The target is D-aminoacyl-tRNA deacylase from Candidatus Altarchaeales, or possibly one domain of it.

Target sequence: MSERVVLFYDKDLAGRNIVKILKTENIGAKIIESEDEILYTKSLGIKADICVVASRHKSESGTPVLTTHSPGNFGRADFGGNDRELSMAPALYLREALIYLKDEKEKKGLPYEVCFEATHHGPTSFESPIMFVEVGGSEREWKDINACKAVAESISKLMRSEPEKMPVAIGFGGGHYCRKFSQIEEYAIGHICPKYNLHNLDASMIEQMISKTIPTPEIALVEKKGMGKEKQRVLKLLEKTELEVIRV

Starting binder, a 72-residue minibinder: HLEEAIRNALGRDPSDVKRLIRLYGKAAGRDDDDIMSLIFSVLDVIADDDEDDEDAAERVARIIRKYIEELR

Folding the sequences together gives this model.
């Protein structure tokens, strides 16, 4: 069964506004409303080829952003999911979403940054691949109907098409907003372990990054100046994998 | 007091700063969105510490106070 799902929570103002727009279109996906905050949800309840969460993002700076990522916890689960558990990250869809977000931002002249976020929070126990597509900084941005339209159009395109096939990677290093990785279009990137979580990595966690990225990654992207004191330790862990290490 | 607690966490395990932020934010009545956004901002600052000669605990304490006190 080829189900594609858009998941939202009605008390999430950005998610609500995005889905209101999506409901005026035939997007070829089932729209499901969560009863509670999606971070803390344990299962989708149905099998899906992909689950796209339309969501708000809140940033300390309030900087206007359009973002996408898959959830997961490299350490303790402070905001949903299970400790040291990653979701299934749909790398090809994550790449397509970022491209569509950039296109919509430019088309609409939005003063928004477009980037990945590093893997974080829950849910982590869905059997289906899951990703978030978000409007952020603050309530001002969540109410911005043009930003919500940009995300809605990006999700609509994502649900109506098959992603371009290309080499698949996982990422290591850099900050939460993935400045370097967001500029890379020649690889589809699944999970990204940011600099602040590198100390949590061991062989089993890296194996989970590999097994929980779909399609199976062949490449580890390592941000040259974004690894800090964990660089040599992580590189040695990667030597024990089948991944080709590419420094970016 | 907050600065000292942050300094002690940084000396042991920098990820303990997340626990301090959660405790401080909950005591100040902040919701999960506020706390999560503050955590990511602070964790990036901590991760870049070795490129800045300013005391990391002092910087982090300032960010937490500013964000929580100026929110709303």

The site consists mostly of target loops, mixing charged residues (Arg56, Lys58, Glu60, Asp78, Lys195) with rings (Phe79, His120, His121, His176, Tyr196). The binder meets it chiefly through helix 3. All structures and binding effects here are estimated by a computer model, not measured. Mutations are always in the binder, and each mutant is compared with the baseline, the best design so far.

## Mutant 1

What does I35T + S37N + L43I + A47K do? These helix 3 residues touch the target's Phe79 (from position 35), Lys58 and Ser59 (37), Tyr196 (43, 47) and Lys195 (47).

Result: The modelled interaction gets much weaker, and the binder cannot be placed reliably. Lost hydrophobic packing or repulsion from target Lys195 could contribute.

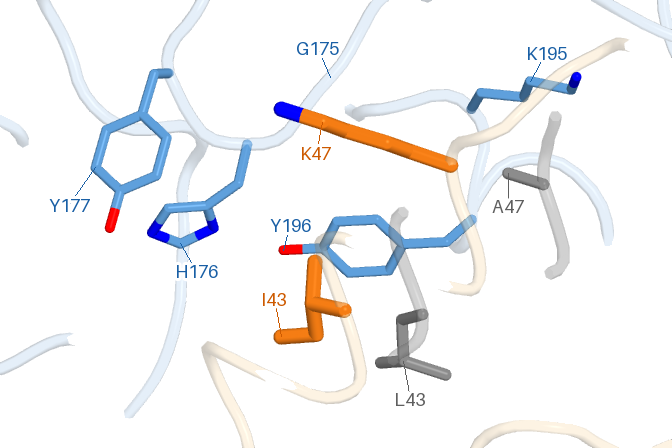
A47K and L43I near target Lys195 and Tyr196, with old side chains gray, new ones orange and target residues blue. These views use one predicted model apiece and draw its polar contacts as dashes; the discussion ignores those that don't recur across predictions.

## Mutant 2

How does R22V + D33Y + A47V fare? Arg22, in helix 2, forms a salt bridge with target Asp78, and Asp33 with target Arg56. Ala47 meets target Lys195 and Tyr196.

Result: The predicted effect is positive, making this the baseline. Val22 packs against target Asp78 and Phe79, Tyr33 against target Leu39 and Arg56, and Val47 keeps alanine's contacts. Binder residues 13 to 15 also reach target His199. Broader packing may outweigh the lost, probably exposed, salt bridges.

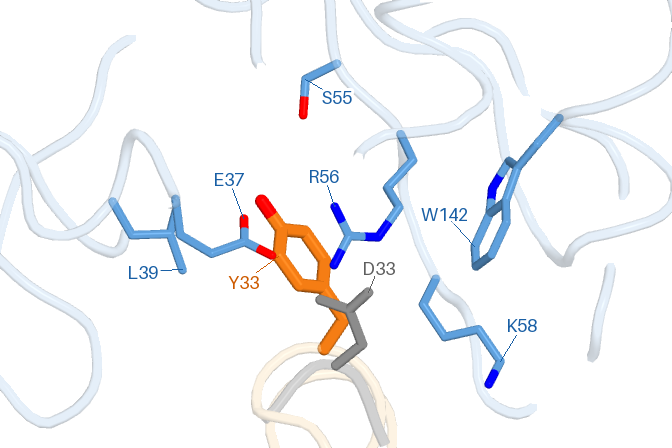
D33Y beside target Leu39, Arg56 and Lys58.

## Mutant 3

What about I35V + L43F, where Ile35 rests on target Phe79 and Leu43 on target Tyr196?

Result: This mutant is predicted to bind worse. Both contacts persist, but binder Val47 leaves target Tyr196 and binder Asp49 loses its salt bridge to target Lys195. The bulkier Phe43 may displace its neighbours.

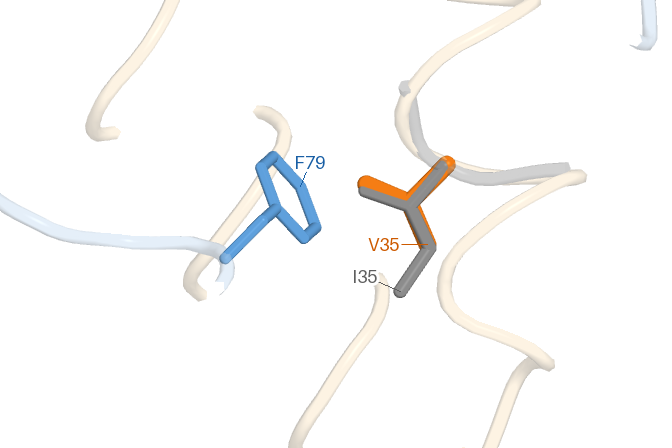
I35V against target Phe79.

## Mutant 4

How does D31E + S37N + L43W + V47Q compare? Loop residue Asp31 lies near the like-charged target Glu37. Ser37 touches target residues 58 to 60, Leu43 target Tyr196, and Val47 target Lys195 and Tyr196.

Result: The modelled interaction weakens. Glu31 has no lasting contact, and Asn37 retains only target Lys58. Trp43 stays on target Tyr196, while Gln47 switches to target Gly175's backbone. Binder Asp44 loses its hydrogen bond to target His176, perhaps because larger side chains shift the helix.

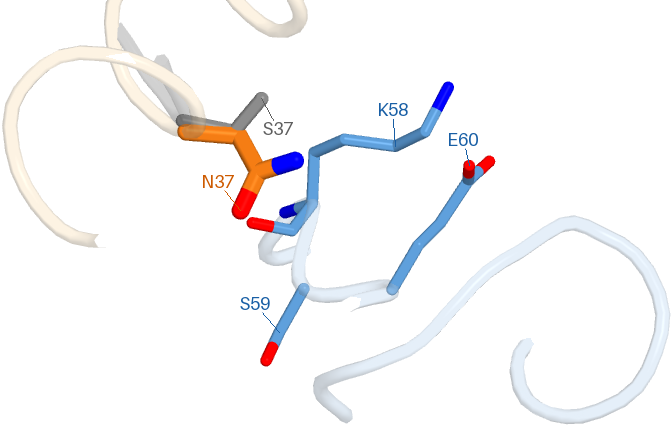
S37N beside target Lys58, Ser59 and Glu60.

## Mutant 5

What follows from V22I + D34N + D44E + V47I? Both valines pack as in mutant 2, Asp34 pairs with target Lys58, and Asp44 hydrogen-bonds to target His176's backbone.

Result: The change is computed to be strongly unfavorable. Asn34 only grazes target Lys58, and the binder's contacts with target His199 vanish. The other three residues keep their partners but are larger, which may disturb the fit.

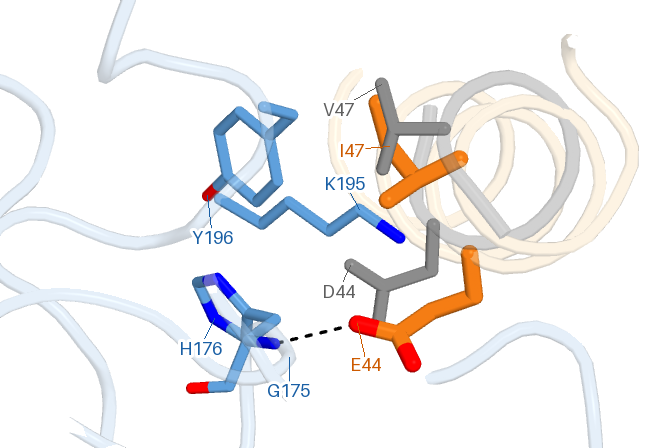
D44E and V47I near target Gly175, His176, Lys195 and Tyr196.

## Mutant 6

What does S15D + L38Y do? Ser15, in helix 2, hydrogen-bonds to target His199, while Leu38 has no regular partner.

Result: The modelled interaction gets stronger, and the mutant becomes the baseline. Asp15 hydrogen-bonds to target His199 and Asn200. Tyr38 packs on target Glu60, whose backbone gains a hydrogen bond from binder Lys66. The carboxylate's two acceptor oxygens and tyrosine's longer reach could each help.

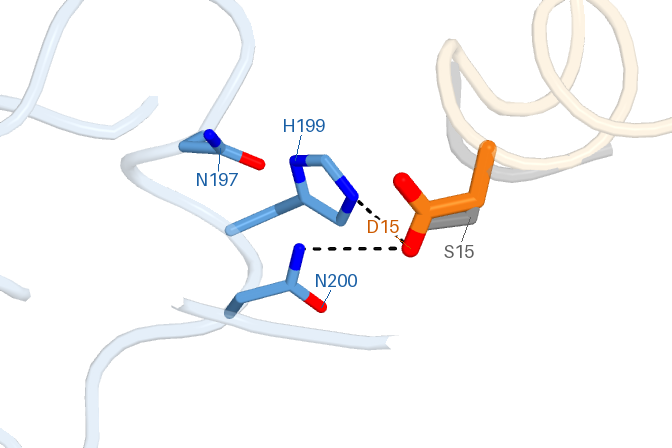
S15D near target Asn197, His199 and Asn200.

## Mutant 7

And S37F + F40L? Ser37 lies against target Lys58 and Ser59, and Phe40 against target His120 and His176.

Result: Predicted binding is far worse. Phe37 keeps serine's partners, but Leu40 loses target His120, and some contacts with target His199 and Asp78 go. Position 37 may be too tight for a ring, while position 40 may need one.

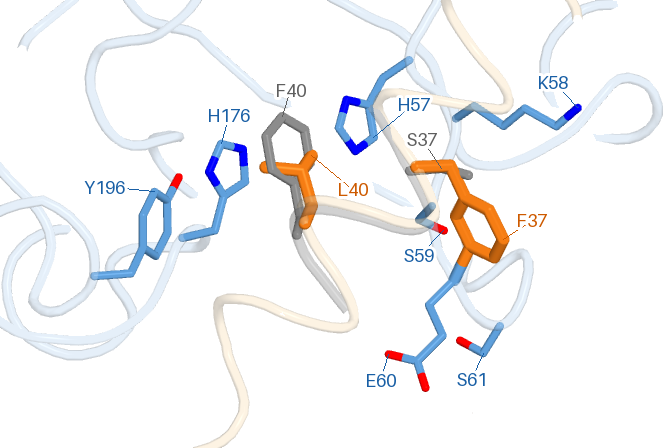
S37F and F40L near target Lys58, Ser59 and His176.

## Mutant 8

What happens with Y33K + M36Y? Tyr33 covers target Leu39 and Arg56, and Met36 touches target Phe79 and His121.

Result: The predicted effect is strongly negative. Lys33 hydrogen-bonds to target Arg56's backbone but gives up target Leu39, and sets one positive charge beside another. Tyr36 keeps methionine's partners, though its rigid ring may fit them less well.

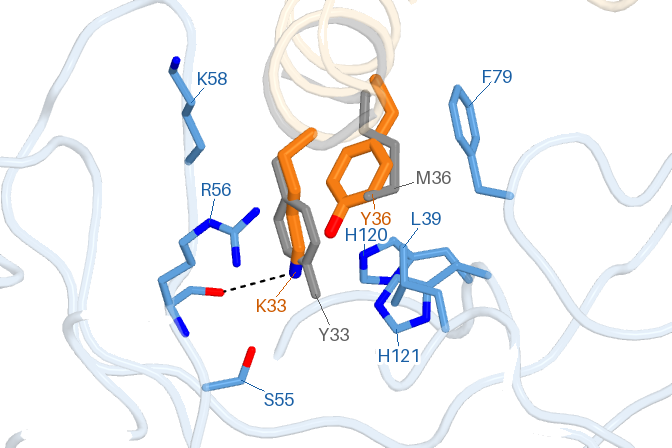
Y33K and M36Y among target Leu39, Arg56, Phe79 and His121.

## Mutant 9

How does D32P + D34T + S37A + F40H fare? Asp32, at the start of helix 3, hydrogen-bonds to target Tyr40 and touches target Phe79. Asp34 pairs with target Lys58, Ser37 meets target Lys58 and Ser59, and Phe40 meets target His120 and His176.

Result: The combination is computed to be favorable and becomes the baseline. Pro32 packs on target Leu39, Tyr40 and Phe79, and proline often suits a helix's first turn. Thr34 hydrogen-bonds to target Lys58, which gains a salt bridge with binder Glu70. Ala37 keeps serine's contacts, and His40 preserves ring packing while adding a hydrogen bond to target His176. Any of the four may contribute.

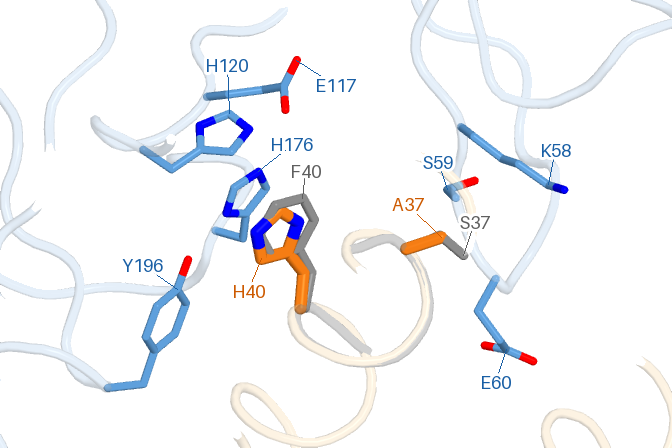
F40H and S37A near target Lys58, Ser59, His120 and His176.

## Mutant 10

What is the effect of R12S + Y67H? Neither Arg12, in a loop, nor Tyr67, in helix 4, steadily touches the target.

Result: The mutant is predicted to bind worse. Neither replacement makes contact, yet polar links to target Asn200, Asp78 and Arg56 disappear. Local contacts do not explain this.

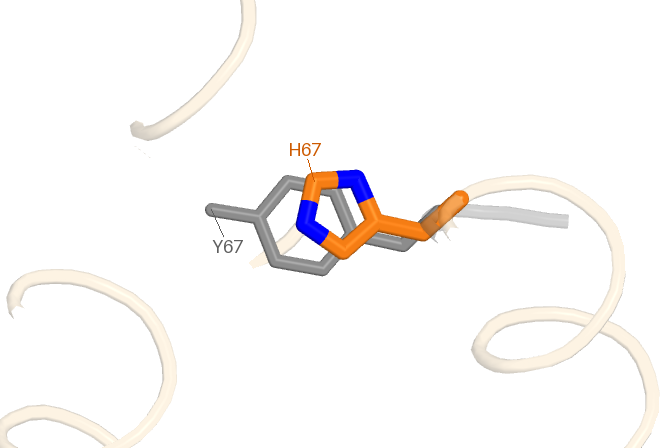
Y67H, with no target residue close enough to draw.

## Mutant 11

What comes of D15N + K18V + Y38K + D44F? On the target side, Asp15 engages His199 and Asn200, Lys18 pairs with Asp78, Tyr38 touches Glu60, and Asp44 meets Gly175 and His176.

Result: The modelled interaction becomes much weaker. Lys38 gains a salt bridge to target Glu60, but Asn15 loses target Asn200, Val18 hardly reaches target Asp78, and Phe44 loses contact. One new charge pair apparently cannot offset several lost polar anchors.

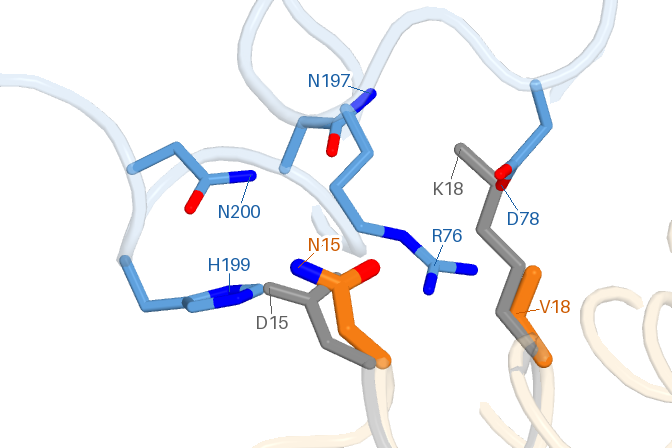
D15N and K18V near target Asp78, His199 and Asn200.

## Mutant 12

What about S41A + Y67H? Ser41 hydrogen-bonds to target Glu60, while Tyr67 has no steady partner.

Result: The predicted effect is negative. Ala41 still touches target Glu60 but lacks the hydroxyl needed for the bond. However, His67, again without contacts, also appears in mutant 10, which loses the same distant links, so Ala41 may not be responsible.

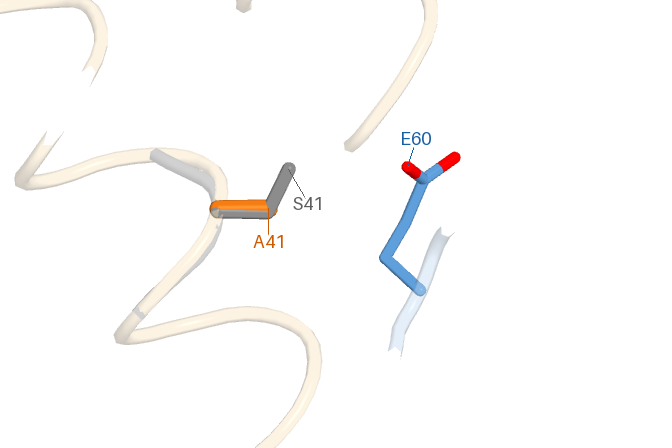
S41A beside target Glu60.

## Mutant 13

How does D15N + I35T + I39V + H40V compare? Asp15 engages target His199 and Asn200, both isoleucines lie on target Phe79, and His40 meets target His120 and His176.

Result: The change is computed to be highly unfavorable. The binder shifts, Asn15, Thr35 and Val39 lose contact, and Val40 moves to target Tyr196. Shrinking three packing residues probably undermines the interface's core.

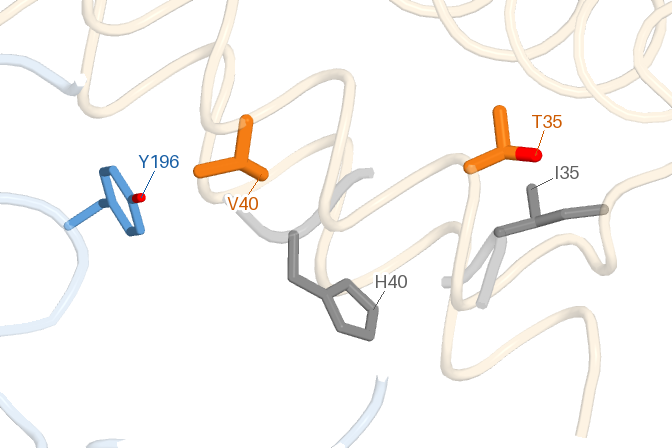
H40V and I35T with target Tyr196, the old binder overlaid on the new pose.

## Mutant 14

What does T34E + M36L + D44Q + V47Y do? On the target side, Thr34 bonds to Lys58, Met36 spans Leu39, Phe79 and His121, Asp44 bonds to His176, and Val47 meets Lys195 and Tyr196.

Result: Predicted binding is much worse, and the binder moves. Glu34, Gln44 and Tyr47 lose their predecessors' hydrogen bonds, and Leu36 retains only target Phe79. Branched leucine may lack methionine's reach, while the three larger residues may crowd the site.

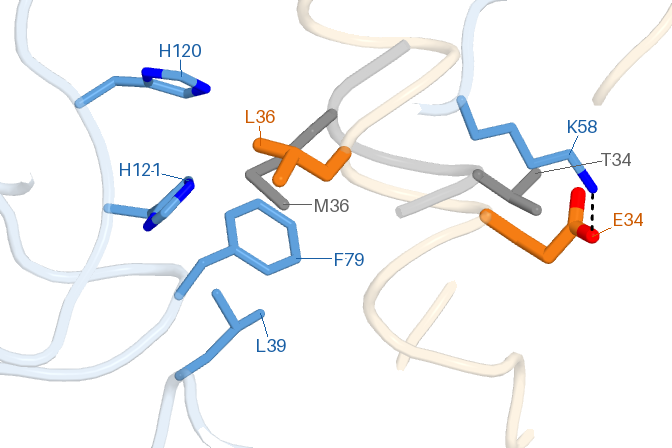
M36L and T34E near target Leu39, Lys58, Phe79 and His121.

## Mutant 15

And K18Q + L20M + R62G? Lys18 forms a salt bridge with target Asp78, whereas Leu20 and Arg62, in helices 2 and 4, make no lasting target contact.

Result: The modelled interaction weakens sharply. Gln18 keeps only a hydrogen bond to target Asp78, and the other two still have no partner. The lost charge may matter, and glycine may destabilize helix 4.

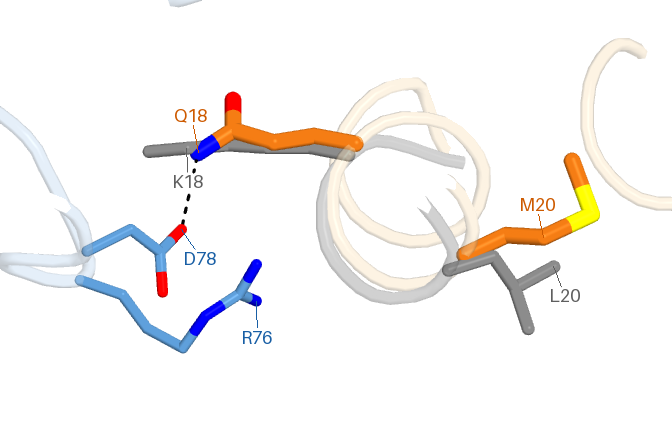
K18Q and L20M near target Arg76 and Asp78.

## Mutant 16

What happens with P32D + Y38F + S41N + K66I? Pro32 packs on target Leu39, Tyr40 and Phe79. The other three surround target Glu60, with Lys66 supplying a salt bridge.

Result: The predicted effect is strongly negative. Asp32 hydrogen-bonds to target Tyr40 but loses target Leu39. Phe38 and Asn41 maintain their contacts, while Ile66 only brushes target Glu60. Losing lysine's charge and proline's packing are plausible causes.

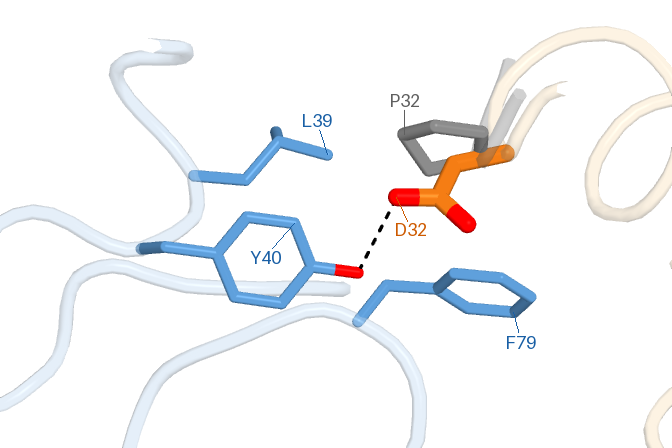
P32D beside target Leu39, Tyr40 and Phe79.

## Mutant 17

How does S41T + I63M fare? Ser41 hydrogen-bonds to target Glu60, and Ile63, in helix 4, packs against it.

Result: This mutant is predicted to bind worse. Thr41 touches target Glu60 without the hydrogen bond, Met63 loses contact, and binder Lys66 loses its bond to that residue's backbone. Threonine's extra methyl may turn its hydroxyl away.

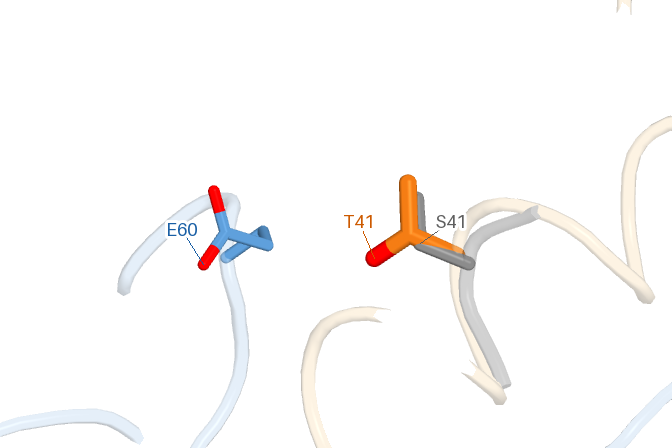
S41T beside target Glu60.

## What the predictions favor

The best design is mutant 9, which carries forward the mutations of mutants 2 and 6. It has a confidently modelled interface and is predicted to bind far better than the starting binder.

Final sequence: HLEEAIRNALGRDPDDVKRLIVLYGKAAGRDPYTIMAYIHSVLDVIVDDDEDDEDAAERVARIIRKYIEELR

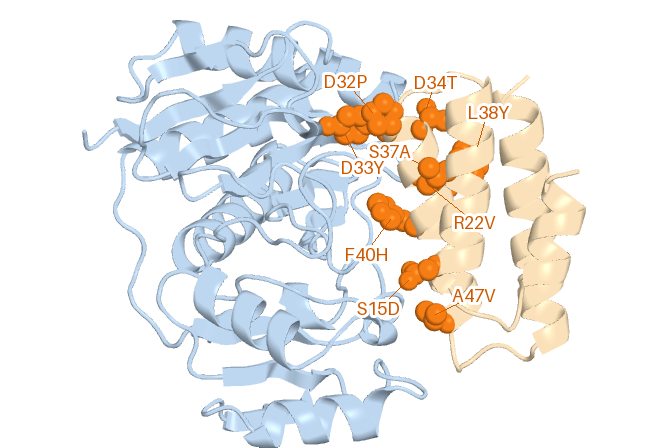
The final complex, with the target pale blue, the binder pale orange and side chains that differ from the start as orange spheres.

Because every mutant combines mutations, preferences at single positions are inferences. The predictions favor hydrophobic packing around target Phe79 and Leu39, supplied by binder Val22, Pro32, Tyr33, Ile35, Met36 and Ile39. Further along helix 3, they favor a small residue at 37, a hydrogen-bonding ring at 40 for target His176, and medium-sized aliphatic residues at 43 and 47 against target Tyr196.

Among polar contacts, the favored design has aspartate at 15 for target His199 and Asn200, lysine at 18 for target Asp78, threonine at 34 for target Lys58, and aspartate at 44 for target His176's backbone. Binder Tyr38, Ser41, Ile63 and Lys66 enclose target Glu60.

The predictions argue against bulk at binder positions 37, 43 and 47, trimming the isoleucines on target Phe79, replacing Asp44, and placing lysine beside target Arg56 or Lys195. Even mutations outside the interface call for caution.